# Substitutions in a minibinder against a rubrerythrin domain protein

The target is the rubrerythrin diiron-binding domain-containing protein from Sporohalobacter salinus.

Target sequence: MPAQKEDFEMPNTYCAAIEKALLGEHGAVELYRKIMFGLCTQRHRDMLFEIISDEIKHSSKWNFLYSKNCCGCPCD

Starting binder sequence: DSKKKFKKLKKEFNKEFKKLQKKQEKAVKELKKLVKKLKKIEDDDDGDDDDIDKVLMKISDVLKPITTVMLSIVKLMKKYRKKLEKLEKKAK

Predicted structure:
């Protein structure tokens, strides 16, 4: 079984994975928007808003990593 | 020659990417304002359940453009990656 990742021949596989991670962050925020209306206490809503904030921060980090590693020349 | 085309493609991507990031930042600022407003209403004993529901609806409405921009960034990334692959094939 080929356990080796084709890192040398397919660098875009890594970049497609970052795109999938971003889709996950997007889907999570959409799902959490629905959960918001089911929470009955300020404390639970505050926890959810912190979670949403973290997902958006994750998205920004993925954006940065993509721009540095997937746009040709990262050395700037 | 190929170097020039890669540089031009990167510049076009960065321009559109920056526009989308600004949109996301603006909507996140509005989200933070609404979350703060909700906390004030909930901390105030005079807070009305109707006022809480109104702010929750506004928060939900702001989350929509945030997720739209997040998806637009992914679409831009996929478009850029396909163009890079095409340029790499031609350079070969």
């Amino acid at each position: 079984m080929p356990a080796q990742k084709e890192d040398f021949e397919m660098p875009n596989t890594y970049c497609a994975a970052i795109e999938k991670a971003l889709l996950g962050e997007h889907g999570a925020v959409e799902l959490y928007r629905k959960i918001m209306f089911g929470l009955c206490t300020q404390r639970h809503r505050d926890m959810l808003f912190e979670i949403i904030s973290d997902e958006i921060k994750h998205s920004s980090k993925w954006n940065f990593l993509y721009s540095k590693n997937c746009c040709g020349c990262p050395c700037d | 020659d190929s170097k020039k085309k890669f540089k031009k493609l990167k510049k076009e991507f960065n321009k559109e990417f920056k526009k989308l990031q600004k949109k996301q930042e603006k909507a996140v600022k509005e989200l933070k304002k609404l979350v703060k407003k909700l906390k004030k209403i909930e901390d105030d004993d005079d807070g009305d359940d109707d006022d809480i529901d109104k702010v929750l609806m506004k928060i939900s409405d702001v989350l929509k453009p945030i997720t739209t921009v997040m998806l637009s960034i992914v679409k831009l990334m996929k478009k850029y990656r396909k163009k890079l692959e095409k340029l790499e094939k031609k350079a070969k």

Every structure and outcome here comes from computed predictions, and no affinity has been measured.

## M77N

Q: Met77, on the binder's second helix, packs against the target's Glu19, Leu22 and Tyr66 and has a backbone hydrogen bond with Tyr66. What happens when it becomes asparagine?

A: The mutant scores below the starting design, so methionine stays. Asn77 reaches only Tyr66, and several contacts shift elsewhere. A short, polar side chain probably cannot cover the largely nonpolar surface that methionine spans.

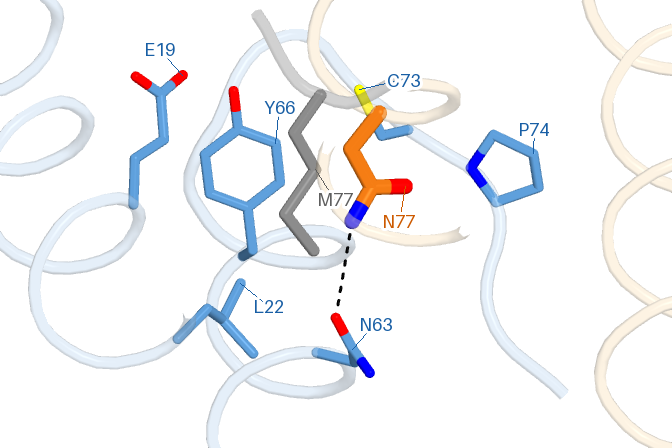
M77N, with the old side chain in gray, the new one in orange, and target residues including Glu19, Leu22 and Tyr66 in blue. Only one of the repeated predictions is pictured each time, with dashes for its possible hydrogen bonds; some don't hold up in repeat predictions, and the text doesn't count them.

## K10R

Q: On the binder's first helix, Lys10 rests against the target's Cys71. How does arginine compare?

A: The two score about the same, and lysine is kept. Arg10 touches target Cys73 as well as Cys71, but its extra reach seems to add little.

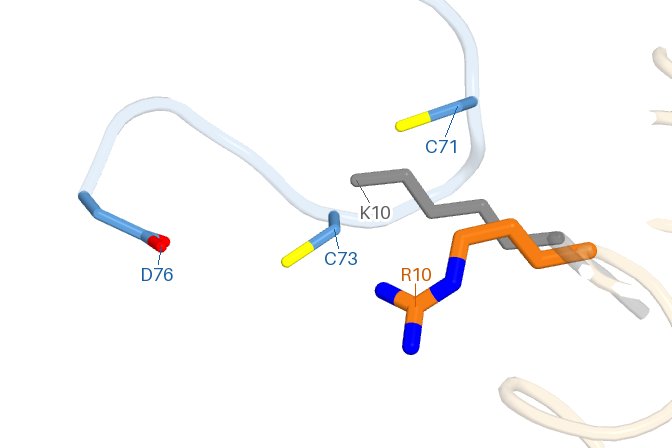
K10R beside target residues Cys71, Cys73 and Asp76.

## K32Q

Q: Lys32, also on the binder's first helix, has no consistent contact with the target. Does a neutral glutamine change anything?

A: K32Q is predicted to be tolerated, without a gain, and is not adopted. Glutamine finds no steady partner either, which is probably why the score holds.

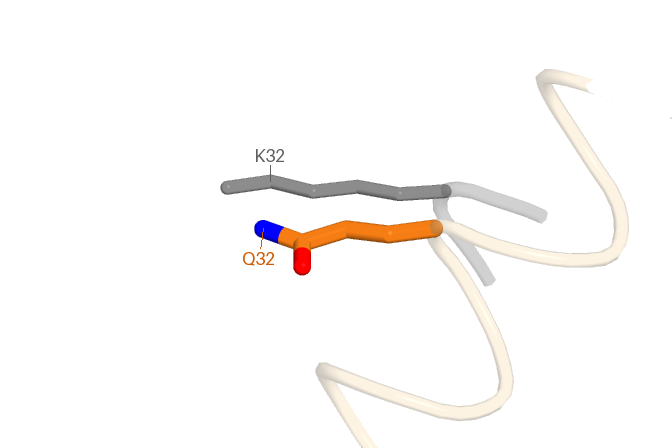
K32Q, with no target residue near enough to be drawn.

## L31Y

Q: Leu31 on the binder's first helix only grazes the target's Ile56. What does tyrosine do here?

A: This substitution is predicted to be advantageous, and the mutant becomes the best design so far. Tyr31 packs against target Phe49 and Ile52 and hydrogen-bonds to the backbone of Phe49. The larger side chain likely spans a gap that leucine leaves open, bringing a ring to the hydrophobic patch along with a hydroxyl for polar partners.

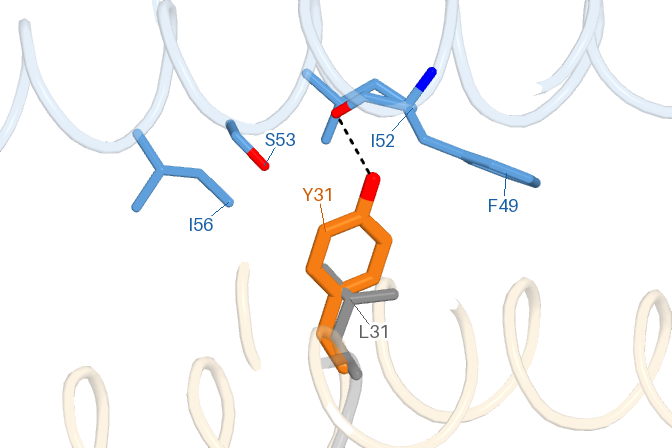
L31Y with target residues Phe49, Ile52, Ser53 and Ile56.

## R81Y

Q: Arg81, on the binder's second helix, lies against the target's Ala16 and Glu19 and forms a salt bridge with the glutamate. How does tyrosine fare in its place?

A: It scores far below the best design so far, and Arg81 stays. The prediction no longer settles on a reliable arrangement of the complex, so there are no new contacts to interpret. One possibility is that a broad, rigid ring fits poorly where a flexible chain lay.

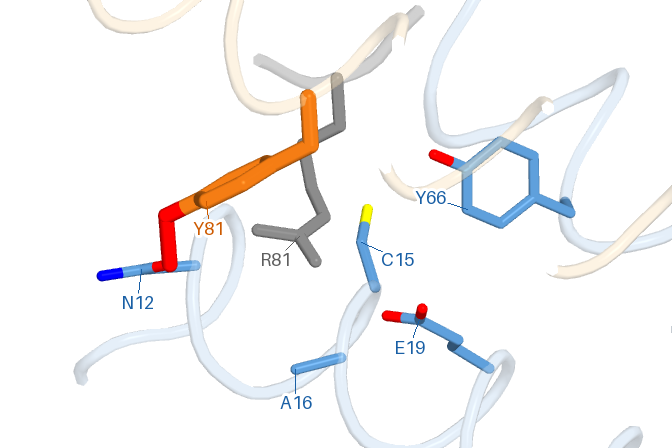
R81Y near target residues Asn12, Cys15, Ala16, Glu19 and Tyr66.

## K64A

Q: Lys64 on the binder's second helix leans on the target's Arg33, putting positive charges close together. What if it is trimmed to alanine?

A: The score hardly moves, and the substitution is set aside. Ala64 only brushes Arg33, while binder Ser60 gains a backbone hydrogen bond with that arginine. Any relief from repulsion may be offset by the lost packing.

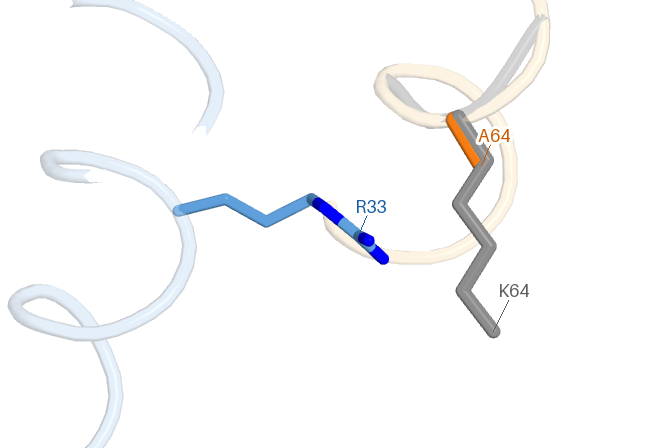
K64A next to the target's Arg33.

## S60D

Q: A turn earlier, binder Ser60 hydrogen-bonds to the target's Arg33 and packs against both Arg33 and Phe37. What is the effect of aspartate?

A: The mutant scores above the best design so far, so S60D is carried forward with L31Y. Asp60 forms a salt bridge with Arg33 and sits against target Met36 and Phe37. Elsewhere, binder Ile73 picks up target Leu22, and binder Met70 loses target Val29. The likely benefit is that a negative carboxylate complements the arginine better than a neutral hydroxyl does.

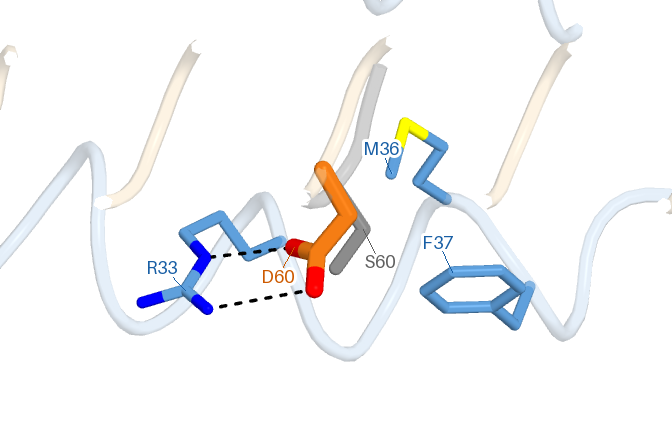
S60D with target residues Arg33, Met36 and Phe37.

## K39R

Q: Lys39, on the binder's first helix, makes only glancing contact with the target's Gln42 and Asp46. Does arginine behave differently?

A: K39R scores level with the best design so far and is not kept. Arg39 does form a salt bridge with Asp46, while binder Ile73 slips off target Leu22. Salt bridges at the edge of an interface compete with water, which may explain why this one earns so little.

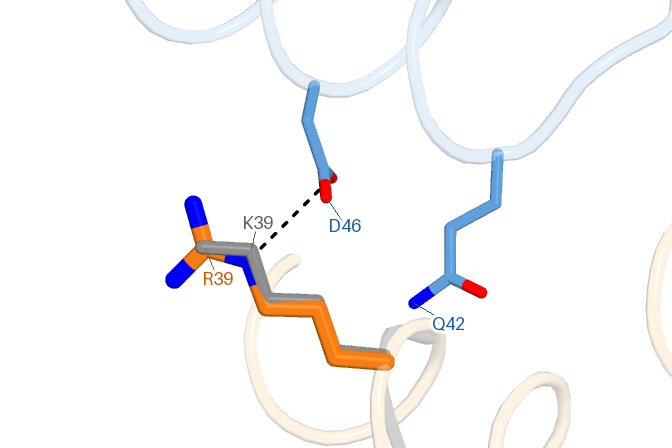
K39R facing target residues Gln42 and Asp46.

## L84D

Q: Late in the binder's second helix, Leu84 skims the target's Cys70 and Gly72. What follows from putting aspartate there?

A: The change is predicted to be tolerated but no better, so leucine remains. Asp84 lightly touches target Asn12, which binder Arg81 now also contacts, and binder Lys39 settles against target Asp46. Position 84 seems too peripheral for this switch in chemistry to matter.

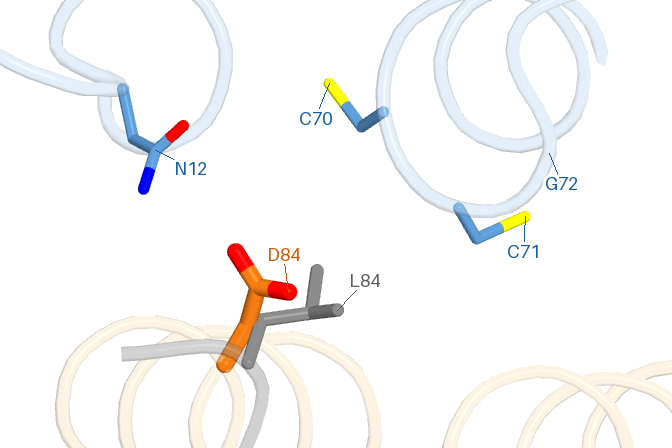
L84D with target residues Asn12, Cys70, Cys71 and Gly72.

## K39G

Q: Binder Lys39 still just reaches the target's Gln42 and Asp46. What happens with glycine, which has no side chain?

A: The score is essentially unchanged, and lysine stays. Gly39 retains only a faint contact with Gln42. This suggests that the lysine contributes little, and that the modelled helix can accommodate a glycine here despite its low helix propensity.

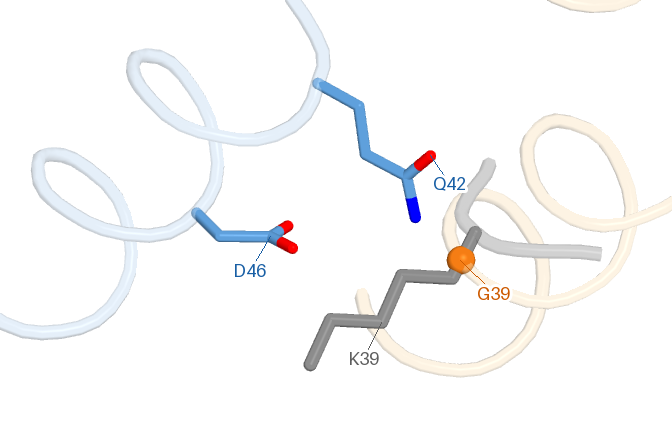
K39G opposite target residues Gln42 and Asp46.

## E42D

Q: Glu42 on the binder's first helix touches the target's Gln42 and forms a salt bridge with its Arg45, but also lies near its negatively charged Asp46. How does the shorter aspartate do?

A: It scores about the same and is not adopted. Binder Asp42 keeps the contact with target Gln42 but has neither the salt bridge nor the close approach to Asp46. Lost attraction and lost repulsion may cancel, though several contact changes elsewhere blur that reading.

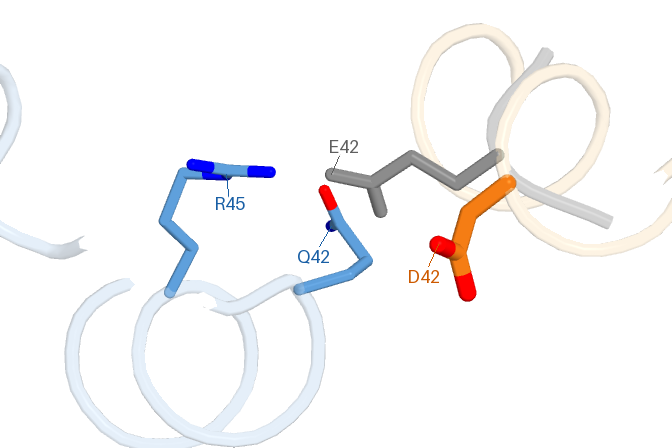
E42D beside target residues Gln42 and Arg45.

## V35L

Q: Val35, on the binder's first helix, packs against the target's Phe49. What difference does leucine make?

A: V35L is predicted to be advantageous and joins L31Y and S60D in the best design so far. Leu35 contacts the same Phe49, while binder Tyr31 gives up Phe49 and Ile52, and binder Met70 gains target Ser59. Leucine's longer reach may cover the ring better, and it generally suits a helix more than valine does, but the contacts alone do not establish the cause.

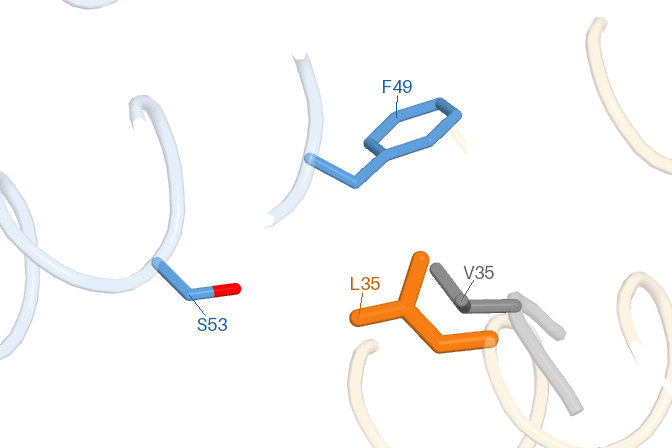
V35L with target residues Phe49 and Ser53.

## K3A

Q: Lys3, near the start of the binder's first helix, makes no lasting contact with the target. Does alanine alter the picture?

A: The mutant is on a par with the best design so far, which stays as it is. Ala3 also lacks a steady partner, so the position appears to lie outside the interface.

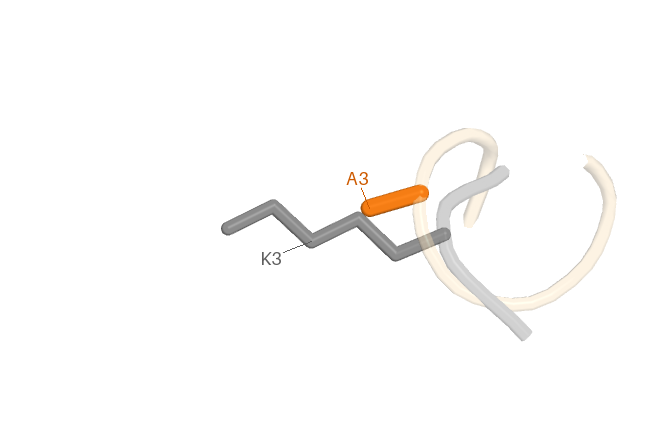
K3A, with no target residue close enough to appear.

## K39Q

Q: In the design that now carries Leu35, binder Lys39 forms a salt bridge with the target's Asp46. What happens with glutamine?

A: K39Q is predicted to be tolerated, with no gain, and is not carried forward. Gln39 only grazes target Gln42 and Asp46. Taken with the arginine and glycine mutants, this suggests that pairing with Asp46 is optional.

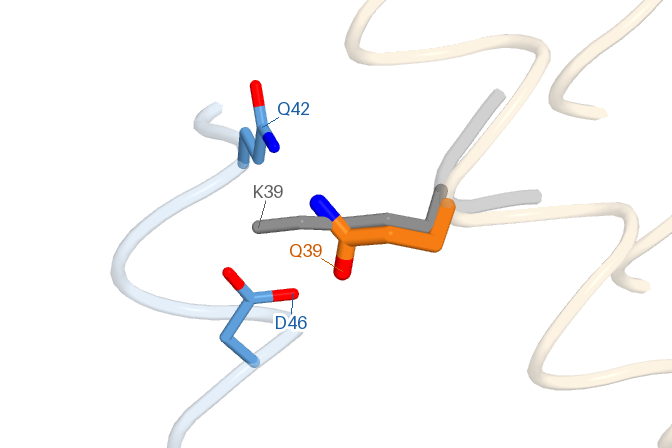
K39Q near target residues Gln42 and Asp46.

## K10E

Q: Binder Lys10 continues to rest on the target's Cys71. What does reversing its charge with glutamate do?

A: The score stays about where it is, and lysine is retained. Glu10 lies against Cys71 too. Since lysine, arginine and glutamate all serve, this contact probably does not depend on charge.

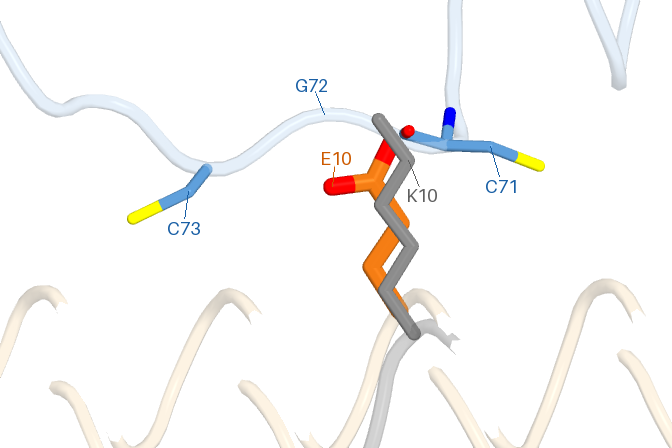
K10E with target residues Cys71, Gly72 and Cys73.

## R81M

Q: Binder Arg81 packs against the target's Glu19 and forms a salt bridge with it. How does methionine fare?

A: This mutant roughly matches the best design so far, and arginine is kept. Met81 contacts target Cys15, binder Lys78 takes over the salt bridge to Glu19, and binder Ile73 loses target Asn63. Arginine thus appears replaceable. That hints that tyrosine's shape, more than the missing charge, is why R81Y is predicted to be so damaging, although the two mutants start from different designs.

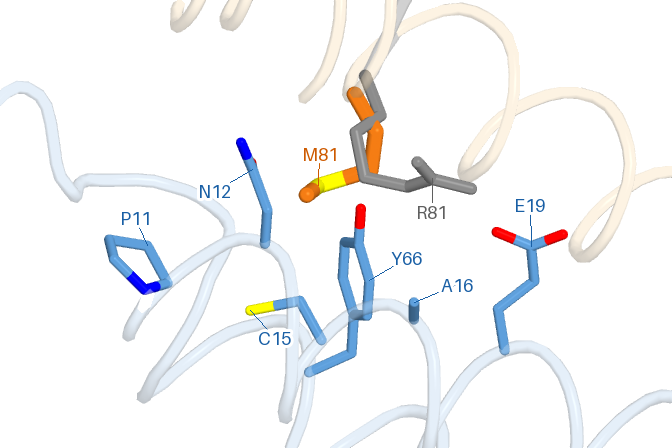
R81M among target residues including Asn12, Cys15, Ala16 and Glu19.

## F17S

Q: Phe17, on the binder's first helix, lies against the target's Asn63 and Ser67. What is the result of a small, polar serine?

A: F17S is predicted to be tolerated, scoring about the same, and is not adopted. Ser17 hydrogen-bonds to Asn63, while binder Gln24 loses its hydrogen bonds to target Ser59 and Asn63. Among other shifts, binder Phe13 picks up target Ser67. This polar patch may accept a hydroxyl as readily as a ring, with neighbors making up the difference.

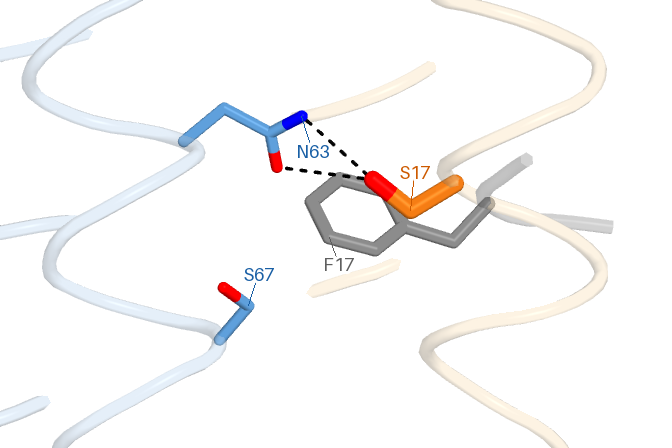
F17S beside target residues Asn63 and Ser67.

## The final design: L31Y, V35L and S60D

The best design overall carries L31Y, V35L and S60D. It scores far above the starting design, and its interface is predicted with confidence.

Final binder sequence: DSKKKFKKLKKEFNKEFKKLQKKQEKAVKEYKKLLKKLKKIEDDDDGDDDDIDKVLMKIDDVLKPITTVMLSIVKLMKKYRKKLEKLEKKAK

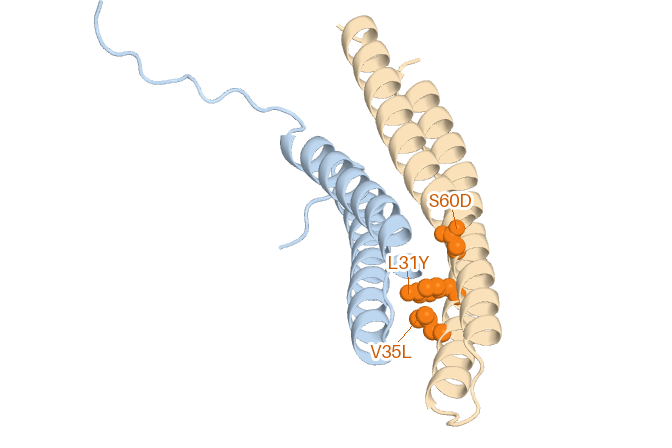
The whole final complex, with the target in pale blue, the binder in pale orange, and the side chains from L31Y, V35L and S60D as orange spheres.

## What this target wants from a binder

The predictions favor substantial, largely nonpolar side chains facing the target's Phe49, Ile52 and Ile56. On the binder's first helix, that means leucine over valine at 35 and tyrosine over leucine at 31. In the final model, Leu35 covers Phe49, while Tyr31 rests on Ile56 and hydrogen-bonds to target Ser53. Binder Leu38, Leu56, Ile59, Leu63 and Ile66 share this patch, though none is tested by substitution.

On the binder's second helix, the predictions favor aspartate at 60 to pair with target Arg33, and a long, nonpolar methionine at 77 against target Glu19, Leu22 and Tyr66. Between them, the binder's untested Thr67, Met70, Ile73 and Val74 continue the contact surface. Position 81 appears to suit a long, flexible side chain, either arginine or methionine.

The substitutions to avoid are a short, polar asparagine at 77 and, above all, tyrosine at 81. Binder positions 3, 10, 17, 32, 39, 42, 64 and 84 accept the individual substitutions tried with little predicted effect. Charge pairing has to be judged site by site: a salt bridge to target Arg33 comes with a predicted gain, whereas making or breaking one to target Asp46 hardly registers.